# Editing a nanobody against a MarR-type protein

The target is an HTH marR-type domain-containing protein from Lactobacillales: MERLGLTLQRAQNTFNRNVDHFARQLGLTGMQMLIIEYLASFSGEHYIYQKDIEHEFNIRKSTATNILHLMEQKDLITKEVNHKDTRLKVIQLTDKARKMEPEITSYFVSSEKETEKILGSEVKKELIQNLLKLNQILSEK

The starting binder is a nanobody (VHH): QVQLVESGGGLVQAGGSLRLSCAASGFTLGYYSSAWYRQAPGKEREWVAAIRSFYGTKKYADSVKGRFTISRDNAKNTVYLQMNSLKPEDTAVYYCYVKYGKKYWGQGTQVTVSA

Predicted starting complex, target first:
């Protein structure tokens, strides 16, 4: 009988390898690609701060700071001072990063279609619901 | 063939509630971020709320936070805007919006909030 935790870890490692492989073709790490997708979802209409990224991806502040610093060095994002609260910096995509958005979106859409083909729509839906349930309950302990 | 069809608009008294629906056809709505915009007469179209692809992270304009709730039902391929505690200032045509390389807009649904 396989352990659930080990099975999840192996599946996640496979997904991460595929994301990393595709991201390298764009000159990105997998996490940089995920952050670009996130920022593009809300581009131009609201302020996105580092704390939003920390929460979305469930990563530590120091990790987010390091990743965003590298993205800034690669000219993928800018940090602008919020005029209403100068302690806050708004994270925005550069034009360089925005041009990558269609390929990134296409990758994730294709990936979701592929897993649906492999599992079938109902099995995939049930798997996601159960993983969300587990994550919620286990995070409360 | 991509279509977005809004419904649920109407006339309501201040303090009332409405639920807007945007039914999508021709694509899987949950693969893309969805948004609601509104346009009052003589004003620019303004963003109201958005729900992110996949995870469904939700964001709201400051003017509607705490009163409006965006949600998505992937099984019905539909995104919703629950509008509570409506004010006359919320009177506008409300548009459903999806972006994926191309911009897709619904035709809009009128919401009128009387004093």
């Amino acid at each position: 009988m396989e352990r659930l935790g080990l099975t999840l870890q192996r599946a996640q490692n496979t997904f991460n390898r595929n994301v990393d492989h595709f991201a390298r073709q764009l000159g990105l790490t997998g996490m940089q690609m995920l952050i670009i997708e996130y920022l593009a979802s809300f581009s131009g209409e609201h302020y996105i701060y580092q704390k939003d990224i920390e929460h979305e991806f469930n990563i530590r502040k120091s990790t987010a700071t390091n990743i965003l610093h590298l993205m800034e060095q690669k000219d993928l994002i800018t940090k602008e001072v919020n005029h209403k609260d100068t302690r806050l910096k708004v994270i925005q995509l550069t034009d360089k990063a925005r041009k990558m958005e269609p390929e990134i979106t296409s990758y994730f859409v294709s990936s979701e279609k592929e897993t649906e083909k492999i599992l079938g729509s109902e099995v995939k839906k049930e798997l996601i619901q159960n993983l969300l349930k587990l994550n919620q309950i286990l995070s409360e302990k | 063939q991509v279509q977005l069809v809004e419904s649920g608009g109407g006339l309501v008294q201040a303090g009332g509630s409405l639920r807007l629906s945007c039914a999508a056809s021709g694509f899987t709505l949950g693969y893309y971020s969805s948004a609601w915009y509104r346009q009052a007469p003589g004003k620019e179209r303004e963003w109201v709320a958005a729900i992110r692809s996949f995870y469904g992270t939700k964001k709201y304009a400051d003017s509607v936070k705490g009163r409006f709730t965006i949600s998505r039902d992937n099984a019905k391929n539909t995104v919703y805007l629950q509008m509570n505690s409506l004010k006359p200032e919320d009177t506008a045509v409300y548009y459903c919006y999806v972006k994926y390389g191309k911009k897709y807009w619904g035709q809009g649904t009128q919401v009128t909030v009387s004093a």

The site includes the target's helical residues Y38, S41, D52 and E56, a loop bearing F42, E45 and H46, and a further stretch around V109 and E112. Initially, the binder's CDR2 loop meets the F42 and E56 region, while its CDR1 tyrosines lie against V109. Numbering is sequential along each chain and follows no antibody scheme.

All structures are computed, and each change in binding is a model's judgment of the interface rather than a measurement. Each round modifies the parent, the best design so far.

## Round 1: R52S, F54T, G56I

Problem: How should a variant carrying R52S, F54T and G56I rank against the parent?

Solution: Far above it in predicted binding, and it becomes the parent. Binder R52 gives up salt bridges to target E37 and E56, and binder F54 leaves target F108 and E112. In a shifted pose, the new S52 and T54 hydrogen-bond to target E56, while I56 rests against target H55 and E56. Small hydroxyl side chains may let CDR2 settle around this carboxylate, though no replacement can be credited alone.

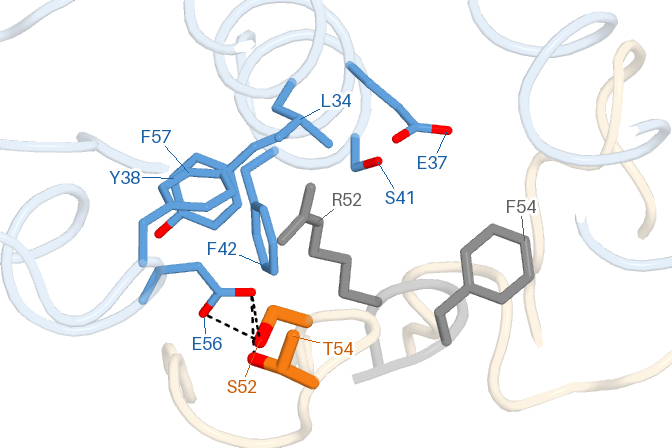
R52S and F54T near target E37, F42 and E56, with old side chains gray, new ones orange and target residues blue. Dashes in these pictures mark polar contacts in a single prediction; the discussion ignores those that don't recur across predictions.

## Round 2: Y31N, S52P, I56G

Problem: Would Y31N, S52P and I56G tighten or loosen the grip on the target?

Solution: Loosen it greatly, the model predicts, and no reliable pose emerges. In the parent, Y31 hydrogen-bonds to target K124, S52 bonds to target E56, and I56 covers target H55. Proline lacks a hydroxyl and glycine lacks a side chain, which plausibly undermines CDR2's hold.

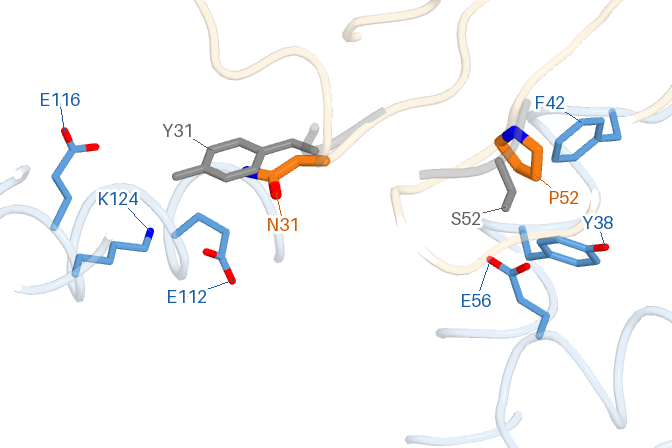
Y31N and S52P laid onto the parent's pose, near target F42, E56, E112 and K124.

## Round 3: S52H, I56R

Problem: Do S52H and I56R bring about stronger binding than the parent's?

Solution: No, predicted binding weakens sharply. Binder H52 hydrogen-bonds to target S41 instead of E56, and binder R56 trades isoleucine's packing for a backbone hydrogen bond to E56. Binder T54 also loses E56. New contacts from binder Y55 apparently cannot compensate.

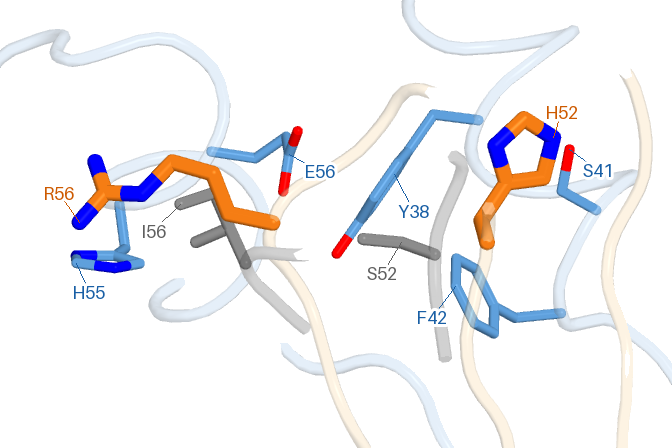
S52H and I56R beside target S41, F42, H55 and E56.

## Round 4: Y31D, I56T

Problem: What would you expect from applying Y31D and I56T?

Solution: Expect much weaker binding. Binder D31 loses the tyrosine's contacts with target E112 and K124, perhaps repelled by the glutamate. Binder T56 hydrogen-bonds to target E56, but the pose shifts and binder S52 loses its own bond there.

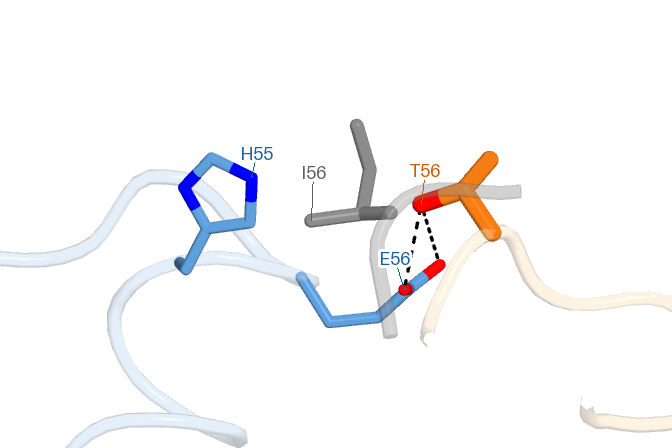
I56T beside target H55 and E56.

## Round 5: S33F, S52E, T54Y

Problem: Where should S33F, S52E and T54Y place the binder relative to its parent?

Solution: Far below it in the prediction, with no dependable pose. The parent's small S33, S52 and T54 fit against target F42 or E56. Aromatic rings may crowd that space, and a glutamate at binder position 52 would face the like-charged E56.

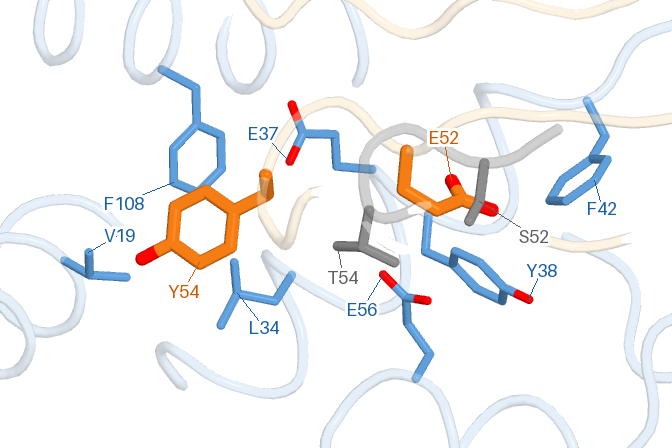
S52E and T54Y with target Y38, F42 and E56.

## Round 6: S33T, S52R, S53I

Problem: Would S33T, S52R and S53I make the hold firmer or looser?

Solution: Much looser, as modelled. Binder R52 regains salt bridges to target E37 and E56, T33 bonds to target S41, and I53 makes only glancing contact. However, the pose moves and binder T54 loses E56, suggesting that charge pairing cannot replace the compact fit.

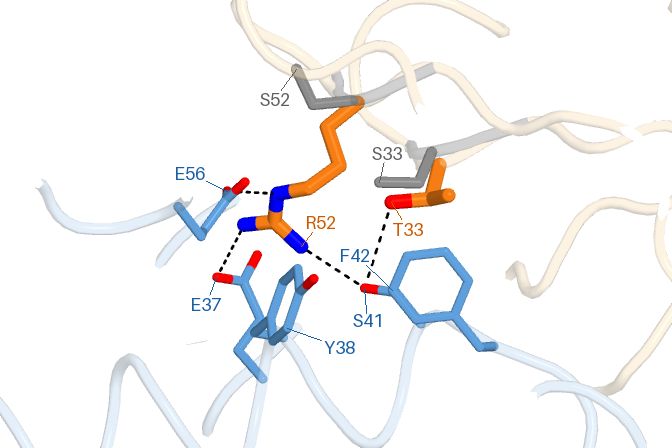
S52R and S33T near target E37, S41 and E56, with the parent laid onto the new pose.

## Round 7: Y32M, S52H, T57K

Problem: Does combining Y32M, S52H and T57K strengthen binding?

Solution: No, computed binding falls steeply, and the model cannot place the binder with confidence. The parent's Y32 touches target V109, its S52 bonds to target E56, and its T57 bonds to target Y38 and E56. The larger histidine and lysine probably cannot reproduce those short-range hydroxyl bonds.

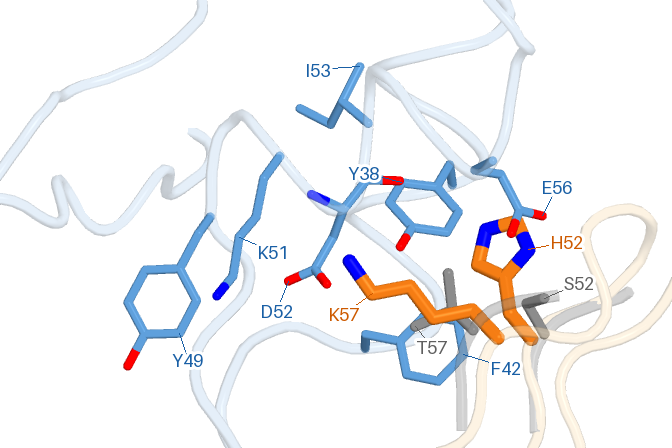
T57K and S52H laid onto the parent's pose, near target Y38, F42 and E56.

## Round 8: S33A, S34A, K103E

Problem: What should happen with S33A, S34A and K103E?

Solution: Expect stronger binding, and all three carry forward. Binder residue 33 moves its contact from target F42 to S41, while positions 34 and 103 have no steady contact before or after. Binder W47 and Y97 gain target G44 and S43 respectively, although binder Y37 loses target E45. Better seating against this loop is possible, but the contacts do not identify the responsible replacement.

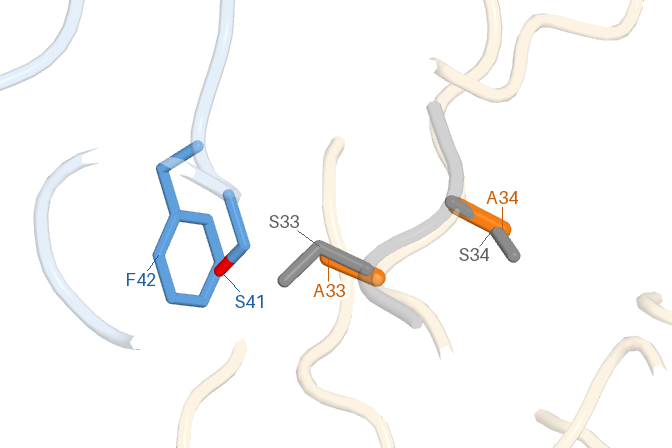
S33A and S34A with target S41 and F42.

## Round 9: A50V, S52R, T57V

Problem: How should the A50V, S52R and T57V variant rank?

Solution: Far below the parent in predicted binding, without a trustworthy pose. Binder A50, S52 and T57 all lie against target F42 in the parent, so added bulk may not fit. Valine also resembles threonine in shape but lacks the hydroxyl for bonding to target Y38 and E56.

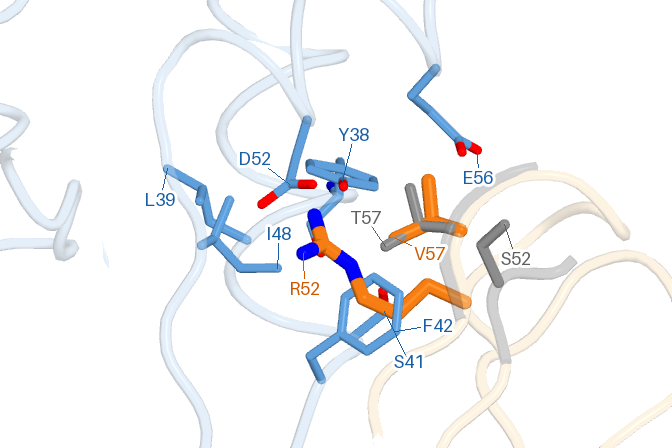
S52R and T57V laid onto the parent's pose, near target Y38, F42 and E56.

## Round 10: Y31T, I51F, T54I

Problem: Would Y31T, I51F and T54I tighten or loosen the grip?

Solution: Loosen it considerably, by prediction. Binder T31 only grazes target E112, where tyrosine makes solid contact, and loses the bond to target K124. Binder I54 still touches target E56 but cannot hydrogen-bond through its side chain. Binder position 51 stays marginal, so the lost polar contacts are a likelier explanation.

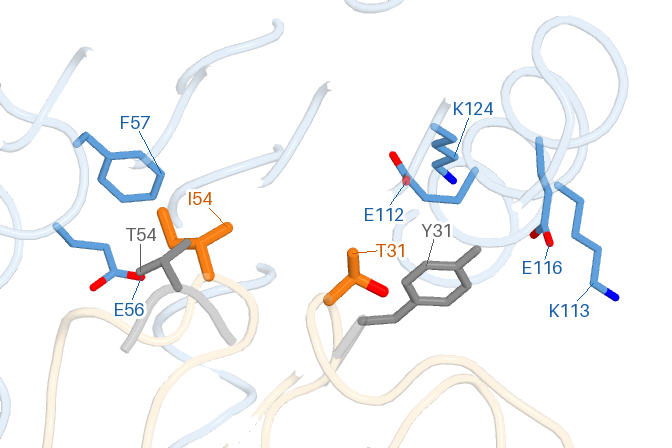
Y31T and T54I with target E56, E112 and K124.

## Round 11: A33G, T54F, I56G

Problem: Do A33G, T54F and I56G yield stronger binding?

Solution: No, modelled binding is far weaker. The glycines give up packing against target S41, H55 and E56, while binder F54 moves to target E37, F108 and E112. In the shifted pose, binder S52 and T57 lose their bonds to target E56 and Y38 respectively. The ring may draw CDR2 out of position.

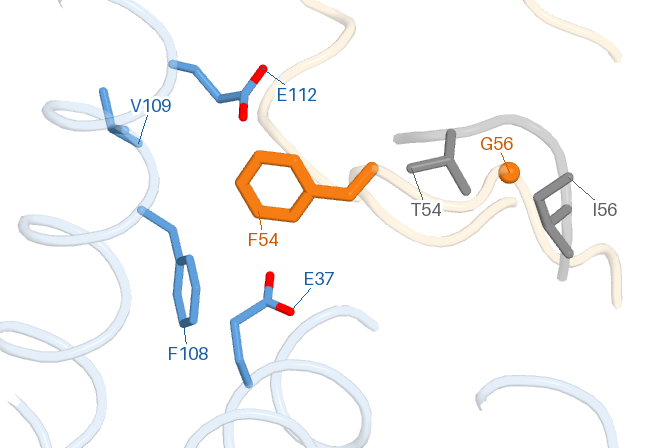
T54F and I56G with target E37, F108 and E112, the parent laid onto the new pose.

## Round 12: Y55G, K102R

Problem: What would you expect if Y55G and K102R were applied?

Solution: Expect stronger binding, and this variant becomes the parent. Neither position touches the target steadily, before or after. Elsewhere, binder Y37 gains a hydrogen bond to the backbone of target G44, and binder K99 loses its salt bridge to target E101. Glycine might ease the CDR2 turn, but the contacts leave the gain largely unexplained.

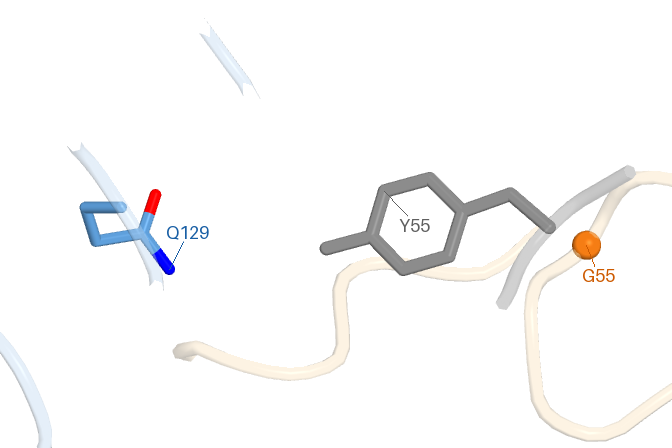
Y55G with target Q129.

## Round 13: Y31F, I51P, S52R

Problem: Where does a variant with Y31F, I51P and S52R stand against the parent?

Solution: Far below it, the model predicts, and its pose is uncertain. Phenylalanine keeps the ring that meets target E112, but arginine removes the serine hydroxyl that bonds to target E56. Binder I51 only brushes target F42, yet proline there could distort the strand leading into CDR2.

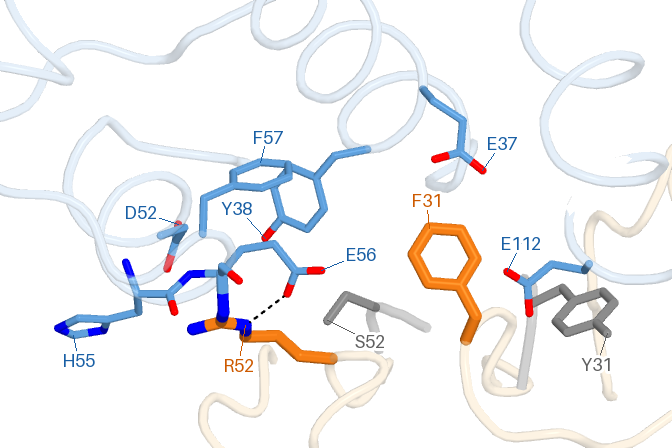
S52R and Y31F with target Y38, E56 and E112.

## Round 14: I51V, T54D, Y97K

Problem: Would I51V, T54D and Y97K firm up or relax the hold?

Solution: Relax it greatly, as computed. Binder D54 loses threonine's hydrogen bond to target E56, plausibly through charge repulsion, while V51 remains peripheral. Binder K97 loses the tyrosine's contact with target S43, and binder Y37 no longer bonds to target S43 or G44.

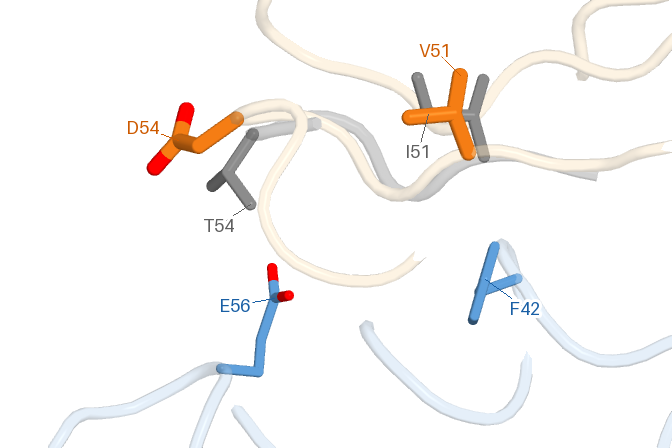
T54D and I51V with target F42 and E56.

## Round 15: S52R, T54F, I56G

Problem: Do S52R, T54F and I56G improve on the parent's binding?

Solution: No, predicted binding drops heavily. These starting residues restore salt bridges to target E37 and E56 and aromatic contact with target F108. But the pose shifts, binder G56 makes no steady contact, and binder Y37 loses its bonds to the target loop. The result mirrors round 1.

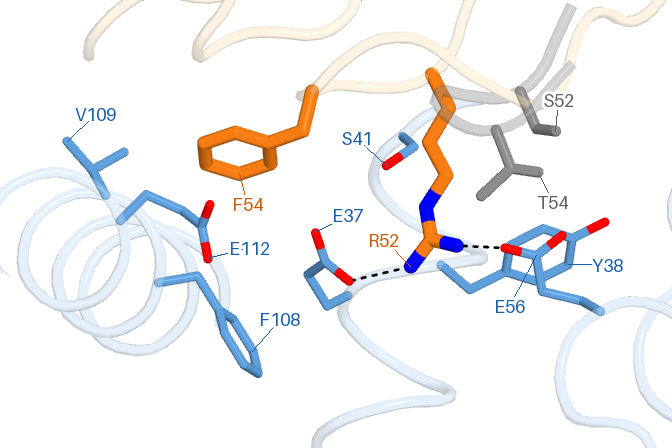
S52R and T54F with target E37, E56, F108 and E112.

## Round 16: A33G, I56G

Problem: What should follow from A33G and I56G?

Solution: Expect weaker binding. Binder G33 scarcely reaches target S41, and G56 exchanges isoleucine's packing for a backbone hydrogen bond to target H55. The loss is milder than in round 11, hinting that T54F adds harm there, although the parents differ.

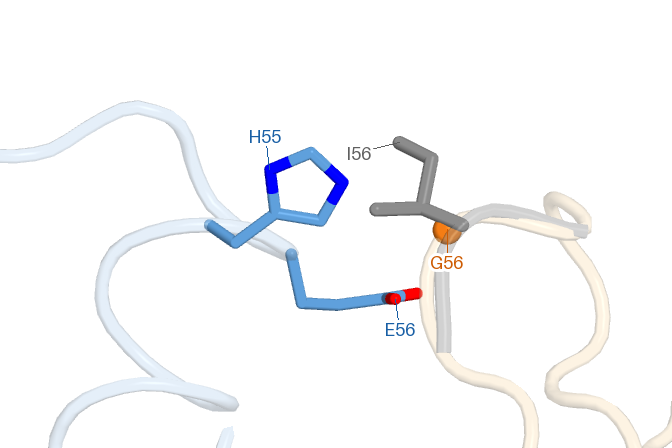
I56G beside target H55 and E56.

## Round 17: A33S, S52P, I56G

Problem: How should A33S, S52P and I56G be ranked against the parent?

Solution: Far below it in modelled binding. Binder S33 keeps contact with target S41. Binder P52 sits against target Y38 and F42 but cannot bond to target E56, which binder G56 hardly reaches. Binder Y37 also loses its loop bonds, so packing at position 52 seems insufficient to preserve the interface.

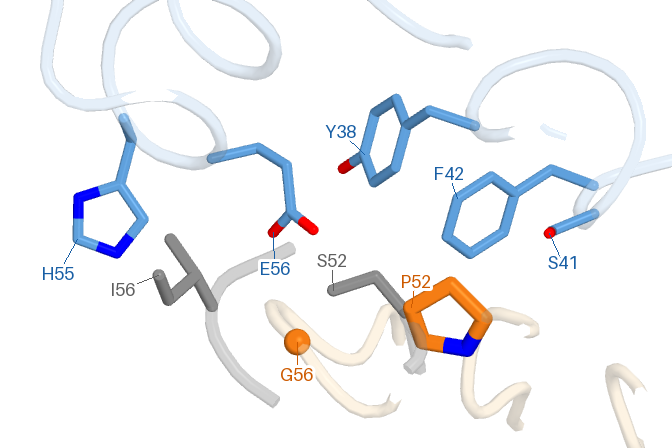
S52P and I56G with target Y38, F42, H55 and E56.

## Round 18: S52D, K59G, Y97L

Problem: Would S52D, K59G and Y97L tighten or loosen the grip?

Solution: Loosen it severely, by prediction, leaving no convincing pose. Removing binder K59 sacrifices a salt bridge to target D52 and a bond to the backbone of target Y47. The binder's new aspartate would probably repel target E56, and leucine replaces the ring that meets target S43.

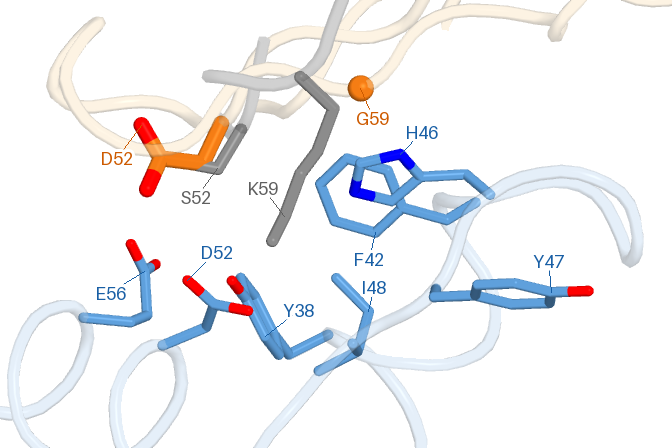
S52D and K59G with target F42, Y47, D52 and E56.

## The resulting design and the target's preferences

The best design overall comes from round 12 and is predicted to bind far better than the start, with a confidently modelled interface. It carries S33A, S34A, R52S, F54T, Y55G, G56I, K102R and K103E.

Its sequence is: QVQLVESGGGLVQAGGSLRLSCAASGFTLGYYAAAWYRQAPGKEREWVAAISSTGITKKYADSVKGRFTISRDNAKNTVYLQMNSLKPEDTAVYYCYVKYGREYWGQGTQVTVSA

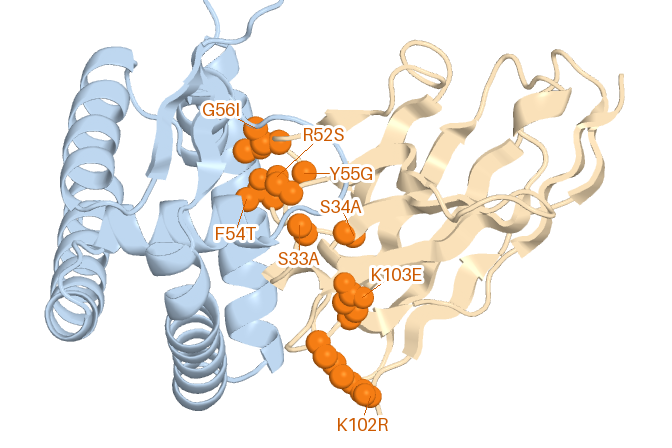
The final complex, with the target pale blue, the binder pale orange and side chains that differ from the start as orange spheres.

The predictions favor a compact CDR2 gathered around target E56 and F42. Small hydroxyl residues at binder positions 52, 54 and 57 hydrogen-bond to E56, alanine at 50 lies against F42, and a branched hydrophobic side chain at 56 covers target H55 and E56. Binder K59 supplies a positive charge for target D52.

Around this core, the favored designs hold the target's S43 to H46 loop with aromatic binder residues Y37, W47 and Y97. They also keep binder A33 against target S41 and binder Y31 against target E112.

The predictions disfavor variants with bulky, charged or proline residues at binder position 52, those lacking threonine at 54 or 57, and those giving up I56. Because the replacements come in groups, these preferences are inferences. Even so, they consistently suggest that this acidic patch is better met by closely fitted hydroxyls than by a long arginine.